Biochemist: The target is a carrier domain-containing protein from Streptomyces.

Its sequence is: MTAGPRAGELTEPYERRIAEIWTAALGVPVTTAGHDFFAGGGDSFQAALATAQVRREWGLEITVQLLIDHPVVGDFADRVAQFVEEQ

The starting antibody Fv, with VH and VL each numbered sequentially, is: VH: EVQLVQSGAEVKKPGSSVKVSCKASGGTFEEAFISWVRQAPGQGLEWMGGIFTIFDMTNYAQKFQGRVTITADESTSTAYMELSSLRSEDTAVYYCARYEPGPGNLGKIEISWGQGTLVTVSS VL: NFMLTQPHSVSESPGKTVTISCTRSSGSISKATFYWYQQRPGSAPTTVIYRNSNRPSGVPDRFSGSIDSSSNSASLTISGLKTEDEADYYCQSLEKIKSYQVFGGGTKLTVL

Co-folded model of the target and the binder:
């Protein structure tokens, strides 16, 4: 069910860049908006590393909890975009 | 290579507190997870908790919730573990372990262990 | 709430292969990743396997880690046993969604 509306291609700049960051942290390609960080093999330590890079890249005050709460890359990217627009 | 140097052995009375330090030399502190693990005499390893230093975000084993506080000071590259309301069964060697990404590869983990700190709780 | 069960001791001859199991008592083993530590008497632990099957720098390739979903266990395999491998070995789980960690009880490896 997590793959529903997020099964498609990476379509926006945040999705593509975050997919690259997740790829670096996971060591496997993140190529679709429906990719789930944890179901795809990630653990909370890798999640913390990926989130730290996102935090540095966009100057956000987020923690790994954001990724834990939004483990699908498209959903996570939407939340990051929202935080960037509100800052 | 990152070296972790822990504070020296301590002898404590029941009901008191102990604060063990773990200082890193080398590496980057801000991208690390610092874990605290203890080992009672003749027993196995027991996880107490840890901290993601960049987020100042802690997680504690249920057994120690309410008695343990883990902190980090990035300016000195030092993590601390404080255990309160000490009992004789808290007598153990306390270890810190530091998990950090390898240079140029976030998927590779470098792991370092401190030398251990003996805390003896006796009345 | 679960436990990780390891055999208390295992023994094997130099040159042979030993496998140490680490069985999760409840819930799927796929919910965690596994680490393995070696501890010689009087010494701090060292890490021999991280995230199920990866070796840190300096750990020989005769150490390998694996996951078996059918037995709900993680395993450490040491081939080409050497007398220097005699030590206590601990598995540890890192829960994928929570940062909660659990250690197994430890296994004393004797190399005869």
């Amino acid at each position: 069910m997590t793959a529903g509306p997020r099964a498609g291609e990476l379509t926006e700049p945040y999705e593509r860049r975050i997919a690259e960051i997740w790829t670096a942290a996971l060591g496997v390609p993140v190529t679709t908006a429906g990719h789930d960080f944890f179901a795809g093999g990630g653990d909370s330590f890798q999640a913390a590393l990926a989130t730290a890079q996102v935090r540095r890249e966009w100057g956000l005050e987020i923690t790994v909890q954001l990724l834990i709460d939004h483990p699908v890359v498209g959903d996570f990217a939407d939340r990051v975009a929202q935080f960037v627009e509100e800052q | 290579e990152v070296q972790l140097v822990q504070s020296g052995a301590e002898v404590k009375k029941p009901g008191s507190s102990v604060k063990v330090s773990c200082k890193a030399s080398g590496g980057t502190f801000e991208e690390a997870f610092i874990s605290w693990v203890r080992q009672a005499p003749g027993q196995g390893l027991e996880w107490m908790g840890g901290i993601f230093t960049i987020f100042d975000m802690t997680n504690y084993a249920q057994k120690f919730q309410g008695r343990v506080t883990i902190t980090a000071d990035e300016s000195t590259s030092t993590a601390y573990m404080e255990l309160s309301s000490l009992r004789s069964e808290d007598t153990a060697v306390y270890y810190c372990a530091r998990y950090e990404p390898g240079p140029g590869n976030l998927g590779k983990i470098e792991i370092s262990w401190g030398q251990g700190t003996l805390v003896t709780v006796s009345s | 709430n679960f436990m990780l069960t390891q055999p208390h001791s295992v023994s094997e001859s130099p040159g042979k292969t030993v496998t140490i199991s680490c069985t999760r008592s409840s819930g799927s083993i796929s919910k965690a990743t596994f680490y393995w530590y070696q501890q010689r008497p009087g010494s701090a632990p060292t890490t021999v396997i991280y995230r199920n099957s990866n070796r840190p720098s300096g750990v020989p390739d005769r150490f390998s880690g694996s996951i078996d979903s059918s037995s709900n266990s993680a395993s450490l395999t040491i081939s080409g046993l050497k007398t220097e491998d005699e030590a206590d070995y601990y598995c540890q789980s890192l829960e994928k969604i929570k940062s909660y960690q659990v250690f197994g009880g430890g296994t004393k490896l004797t190399v005869l």

Structural biologist: All the interfaces come from models, and the effects on binding are predicted by scoring them, so nothing here is measured.

Biochemist: What happens with VH F52->K, VH I109->W and VL K96->L?

Structural biologist: VH F52 rests on target F45 and A48, and VH I109 also meets F45. VL K96 lies against target D43 and shares a backbone hydrogen bond with S44. Predicted binding is greatly reduced, so the starting design remains our template. The mutant has no reliable docked position. Added charge and bulk around target F45 may be responsible, but the replacements cannot be separated.

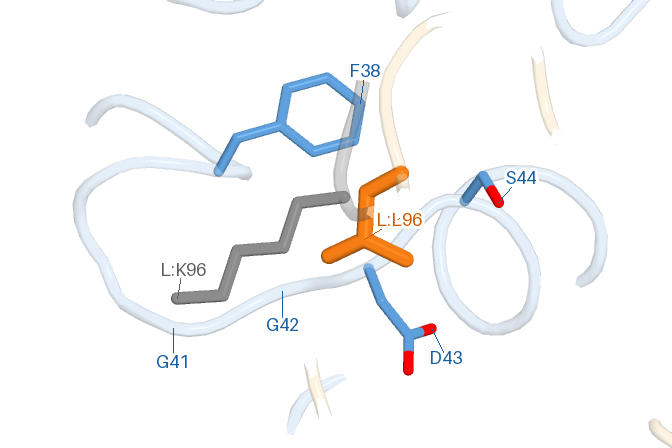
VL K96->L laid onto the earlier pose, with the old side chain gray, the new one orange, and target F38, D43 and S44 blue. Only one of the repeated predictions is pictured each time, with dashes for its possible hydrogen bonds; the text goes by what most predictions agree on, which may be fewer bonds.

Biochemist: What about VH A32->S with VL I97->T?

Structural biologist: VH A32 has no lasting contact, while VL I97 touches target F38. Predicted binding is improved, and this becomes the template. The serine stays unengaged and the threonine still meets target F38. VH L106 trades packing on target A24 for a backbone hydrogen bond, which may help, though neither replacement can take sole credit.

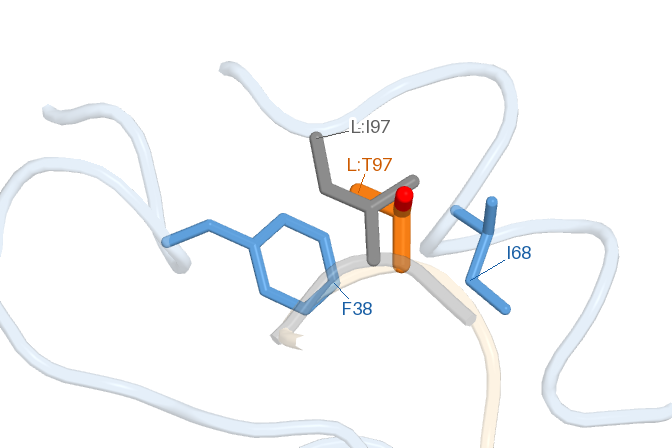
VL I97->T beside target F38 and I68.

Biochemist: And VH F55->L with VH G102->N?

Structural biologist: VH F55 covers target A48, T51, A52 and T63; VH G102 has no regular partner. The pair is predicted to be damaging. The leucine touches target A48 and R55, the asparagine finds no partner, and VL R51 loses a hydrogen bond to target Q46. The cost could come from either replacement or from such distant shifts.

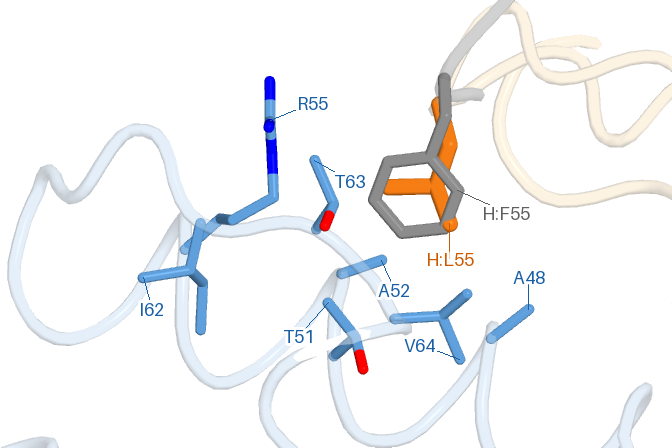
VH F55->L with target A48, T51, A52, R55 and T63.

Biochemist: Suppose VH G102->N comes with VH F52->I instead?

Structural biologist: The VH F52 ring contacts target F45 and A48. Predicted binding is reduced. Isoleucine retains only target A48, and the VH L106 backbone bond disappears. Lost ring-to-ring packing is a plausible cause, though it is not isolated here.

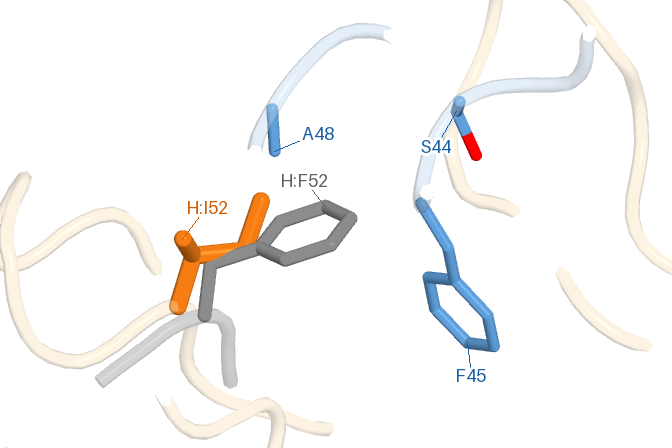
VH F52->I near target S44, F45 and A48.

Biochemist: How do VH S32->Y, N105->K and G107->R fare?

Structural biologist: VH S32 is unengaged, VH N105 grazes target A24, and VH G107 bonds backbone to backbone with target A24 and A25. This mutant is predicted to be severely damaging, and it cannot be placed with confidence. The larger side chains might disturb the loops, but there are no dependable contacts to judge by.

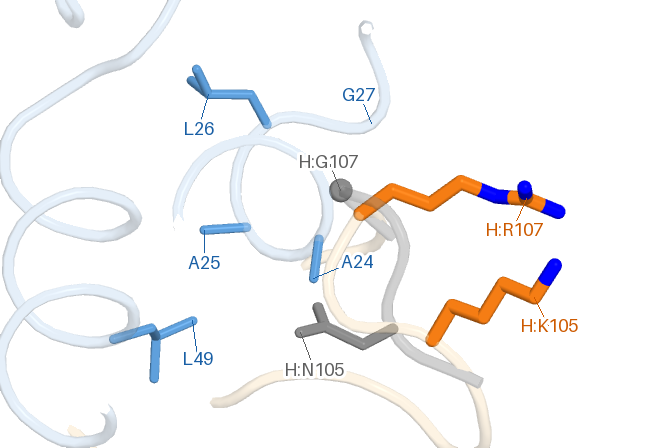
VH G107->R and N105->K with target A24, A25, L26 and G27.

Biochemist: What of VH P101->N, VL Y35->I and VL L94->I?

Structural biologist: VH P101 sits against target L49. VL Y35 hydrogen-bonds to target D43, which VL L94 also touches. Together the replacements reduce predicted binding. VH N101 only brushes target L49 and VL I35 disengages, while VL I94 adds contact with target F45 as VH I109 loses it. Removing a hydroxyl that suits the target's carboxylate may contribute.

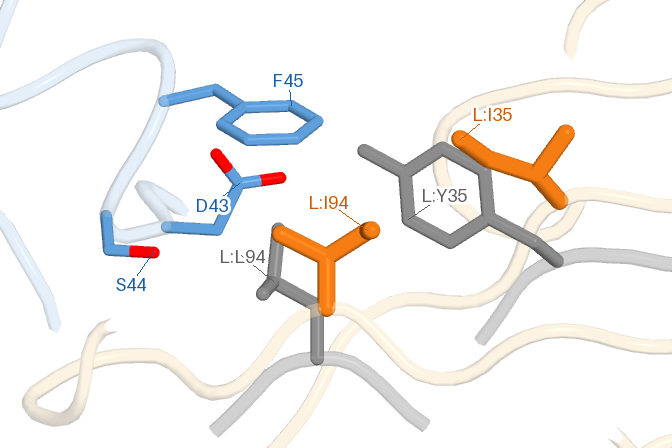
VL L94->I and Y35->I around target D43, S44 and F45.

Biochemist: And VH S32->R, E100->H and G107->E?

Structural biologist: VH S32 has no steady partner, VH E100 skims target F45, and VH G107 bonds to the backbone of target A24 and A25. Predicted binding is reduced. The arginine and histidine add no contacts. VH E107 keeps the bond to target A24 and reaches G27, but loses A25. Glycine's flexibility may suit this turn better.

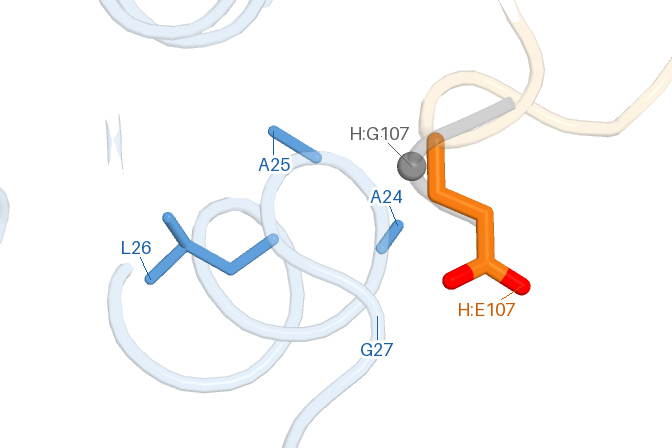
VH G107->E alongside target A24, A25, L26 and G27.

Biochemist: What does VH Y99->R do alongside VH G102->N?

Structural biologist: VH Y99 leans on target F45, and VH G102 makes no stable contact. The combination is predicted to be damaging. Arginine still meets target F45 and asparagine stays free, so local contacts explain little. Hydrogen bonds lost from VH L106 to target A24 and from VL R51 to target Q46 may matter.

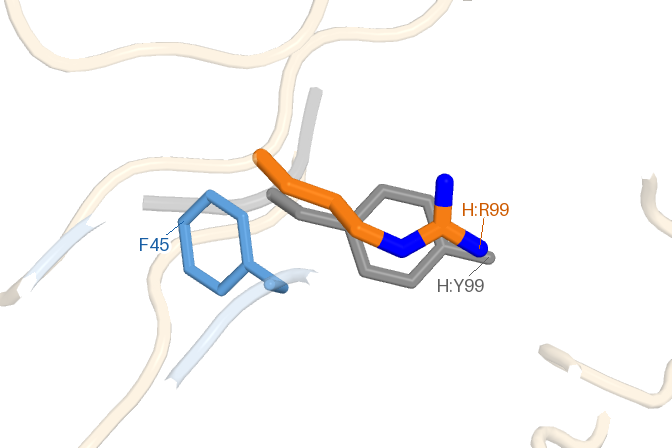
VH Y99->R next to target F45.

Biochemist: And VH I109->N alone?

Structural biologist: The isoleucine packs against target F45. Predicted binding is reduced. Asparagine makes no lasting contact, and VH L106 and G107 lose their backbone bonds to target A24. A polar amide may sit poorly beside the aromatic ring and unsettle the loop.

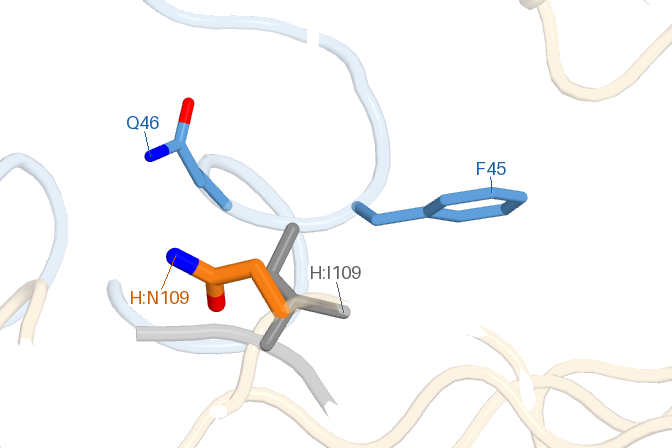
VH I109->N near target F45 and Q46.

Biochemist: How about VL R51->Y, K96->N and T97->S?

Structural biologist: VL R51 hydrogen-bonds to target Q46 and the backbone of L26 and G41. VL K96 engages target F38, D43 and S44, and VL T97 touches target F38. Predicted binding is sharply reduced. Tyrosine retains only packing against target Q46, while the asparagine and serine disengage. Long basic side chains probably reach oxygen atoms that their substitutes cannot.

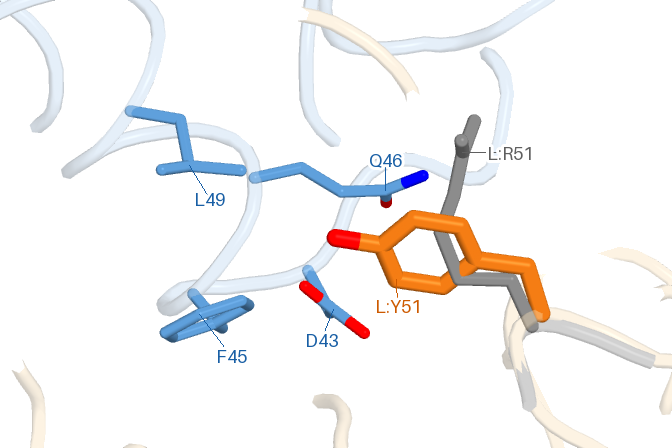
VL R51->Y with target D43, F45, Q46 and L49, the old binder laid onto the new pose.

Biochemist: What comes of VH F33->A, F55->L and Y99->R?

Structural biologist: VH F33 and Y99 both contact target F45, and VH F55 spans target A48, T51, A52 and T63. This mutant is predicted to be advantageous and becomes the template. Alanine and arginine both keep contact with target F45, and leucine meets target A48, A52 and R55. The leucine and arginine each fared worse alongside VH G102->N, so context seems important. Perhaps trimming VH F33 makes room for the arginine.

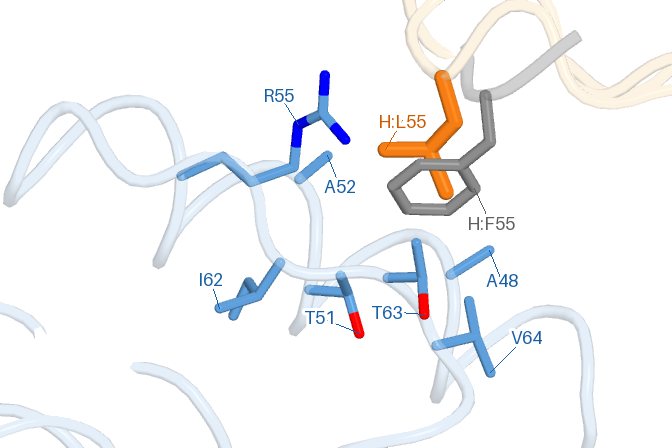
VH F55->L among target A48, T51, A52 and R55.

Biochemist: From there, what about VH S32->R, L55->I and R99->K?

Structural biologist: VH S32 grazes target F45, VH R99 lies against it, and VH L55 touches target A48, A52 and R55. Predicted binding is greatly reduced. VH R32 has no steady contact, lysine keeps target F45, and isoleucine loses target A48. VL Y35 also loses its bond to target D43. Isoleucine's branching near the backbone may fit the helix less well, though all three could contribute.

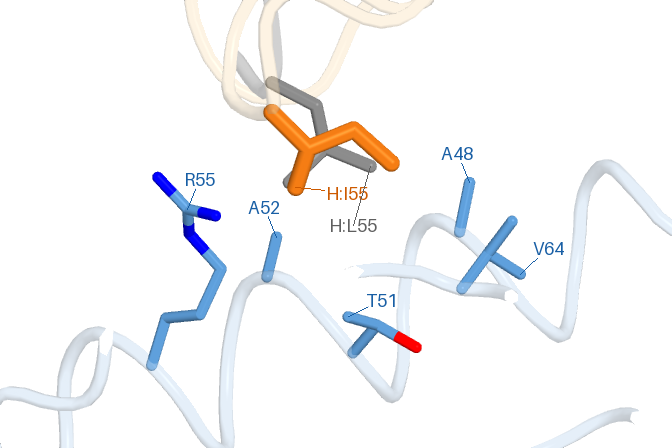
VH L55->I facing target A48, A52 and R55.

Biochemist: And VH E100->G, VH N105->P and VL T33->S?

Structural biologist: VH E100 and N105 lightly touch target F45 and A24, respectively, while VL T33 packs against and hydrogen-bonds to target D43. The set is predicted to be highly damaging. Glycine still skims target F45, but proline and serine disengage. VH R99 gains a salt bridge to target D43, while VH E31 loses one to target R56 and VH P101 leaves target L49. Glycine and proline may reshape the VH CDR3 loop.

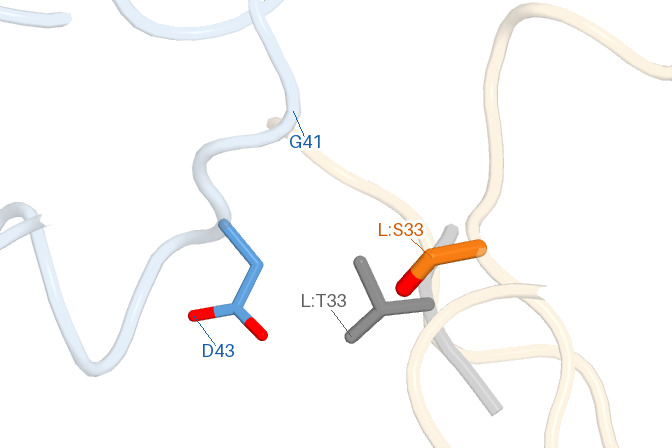
VL T33->S beside target G41 and D43.

Biochemist: What happens with VH F52->N and L106->K?

Structural biologist: In this template VH F52 rests on target A48, and VH L106 shares a backbone bond with target A24. Predicted binding is reduced. Lysine preserves that bond, although VH G107 loses its own to target A24, and asparagine scarcely reaches target A48. This suggests again that the ring at VH 52 is useful.

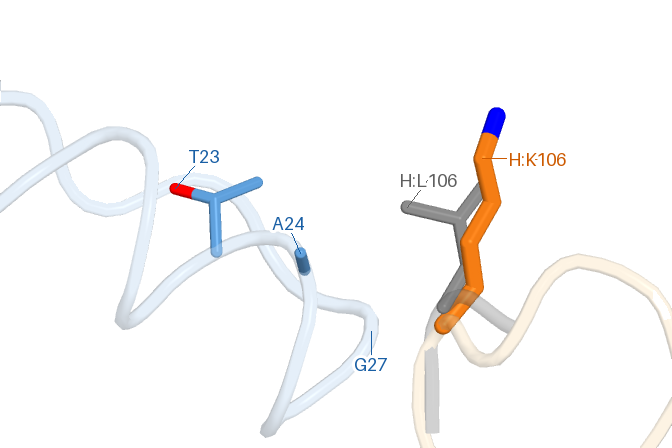
VH L106->K near target T23, A24 and G27.

Biochemist: And VL K98->S by itself?

Structural biologist: The lysine makes only glancing contact with target S44. Predicted binding is improved, and the serine joins the template. It forms a backbone-mediated hydrogen bond with target S44, while VH P101 gains contact with target F45. A smaller residue probably lets the loop settle closer.

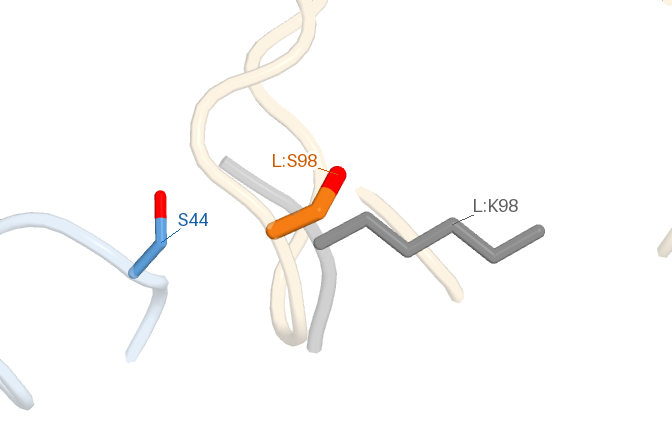
VL K98->S next to target S44.

Biochemist: How do VH I54->V, G102->N and I109->G fare?

Structural biologist: VH I54 touches target A48, L49 and A52, VH G102 is unengaged, and VH I109 meets target F45. The mutant is predicted to be advantageous, so all three are kept. Valine retains target A48 and L49; asparagine and glycine make no steady contact. VH R99 gains a salt bridge to target D43, although VL T33 loses its hydrogen bond there and backbone bonds to target A24 and A25 are lost. Glycine at VH 109 may give the arginine room without placing an amide there, but its effect is not isolated.

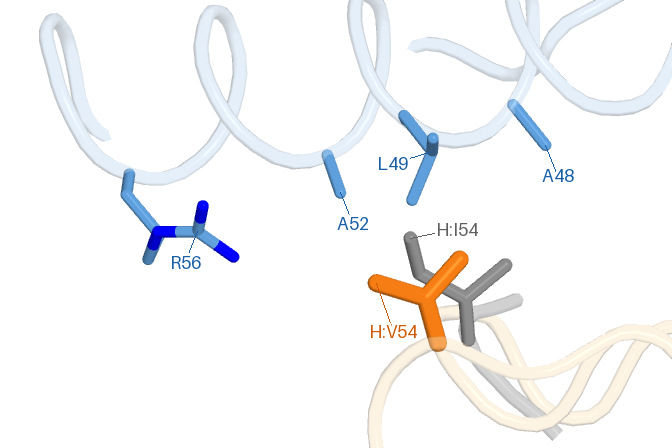
VH I54->V with target A48, L49, A52 and R56.

Biochemist: Which design is best overall?

Structural biologist: That one, with predicted binding greatly improved over the start and a confidently modelled interface: VH: EVQLVQSGAEVKKPGSSVKVSCKASGGTFEESAISWVRQAPGQGLEWMGGIFTVLDMTNYAQKFQGRVTITADESTSTAYMELSSLRSEDTAVYYCARREPNPGNLGKGEISWGQGTLVTVSS VL: NFMLTQPHSVSESPGKTVTISCTRSSGSISKATFYWYQQRPGSAPTTVIYRNSNRPSGVPDRFSGSIDSSSNSASLTISGLKTEDEADYYCQSLEKTSSYQVFGGGTKLTVL

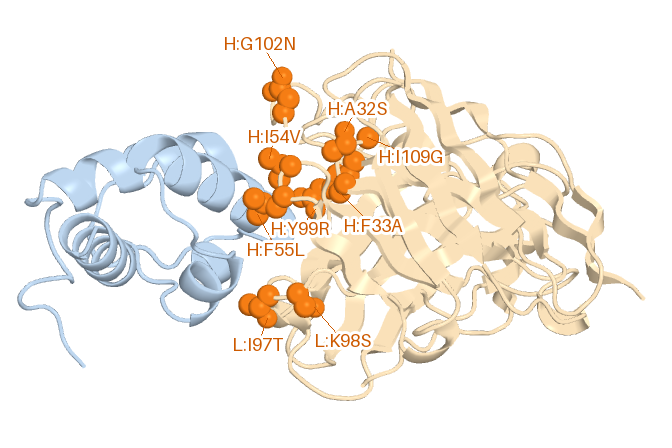
The final complex, with the target pale blue, the binder pale orange and side chains that differ from the start as orange spheres.

Biochemist: So what does this target want from a binder?

Structural biologist: The predictions favor nonpolar cover for the target helix bearing F45, A48, L49 and A52: an aromatic ring at VH 52, with valine at VH 54 and leucine at VH 55, while VH M57 reaches target V64. Around target D43 they favor long basic side chains, with VH R99 and VL R51 forming salt bridges and VL K96 reaching the backbone of target F38. Small polar residues suit VL 97 and 98, beside target F38 and S44.

Small residues at VH 33 and 109 do well alongside VH R99, but only combinations support that. The predictions argue against removing the VH 52 ring, putting asparagine at VH 109, enlarging VH G107, or giving up the hydrogen-bonding side chains of VL Y35, R51 and K96. Of those warnings, only the one at VH 109 rests on a single replacement.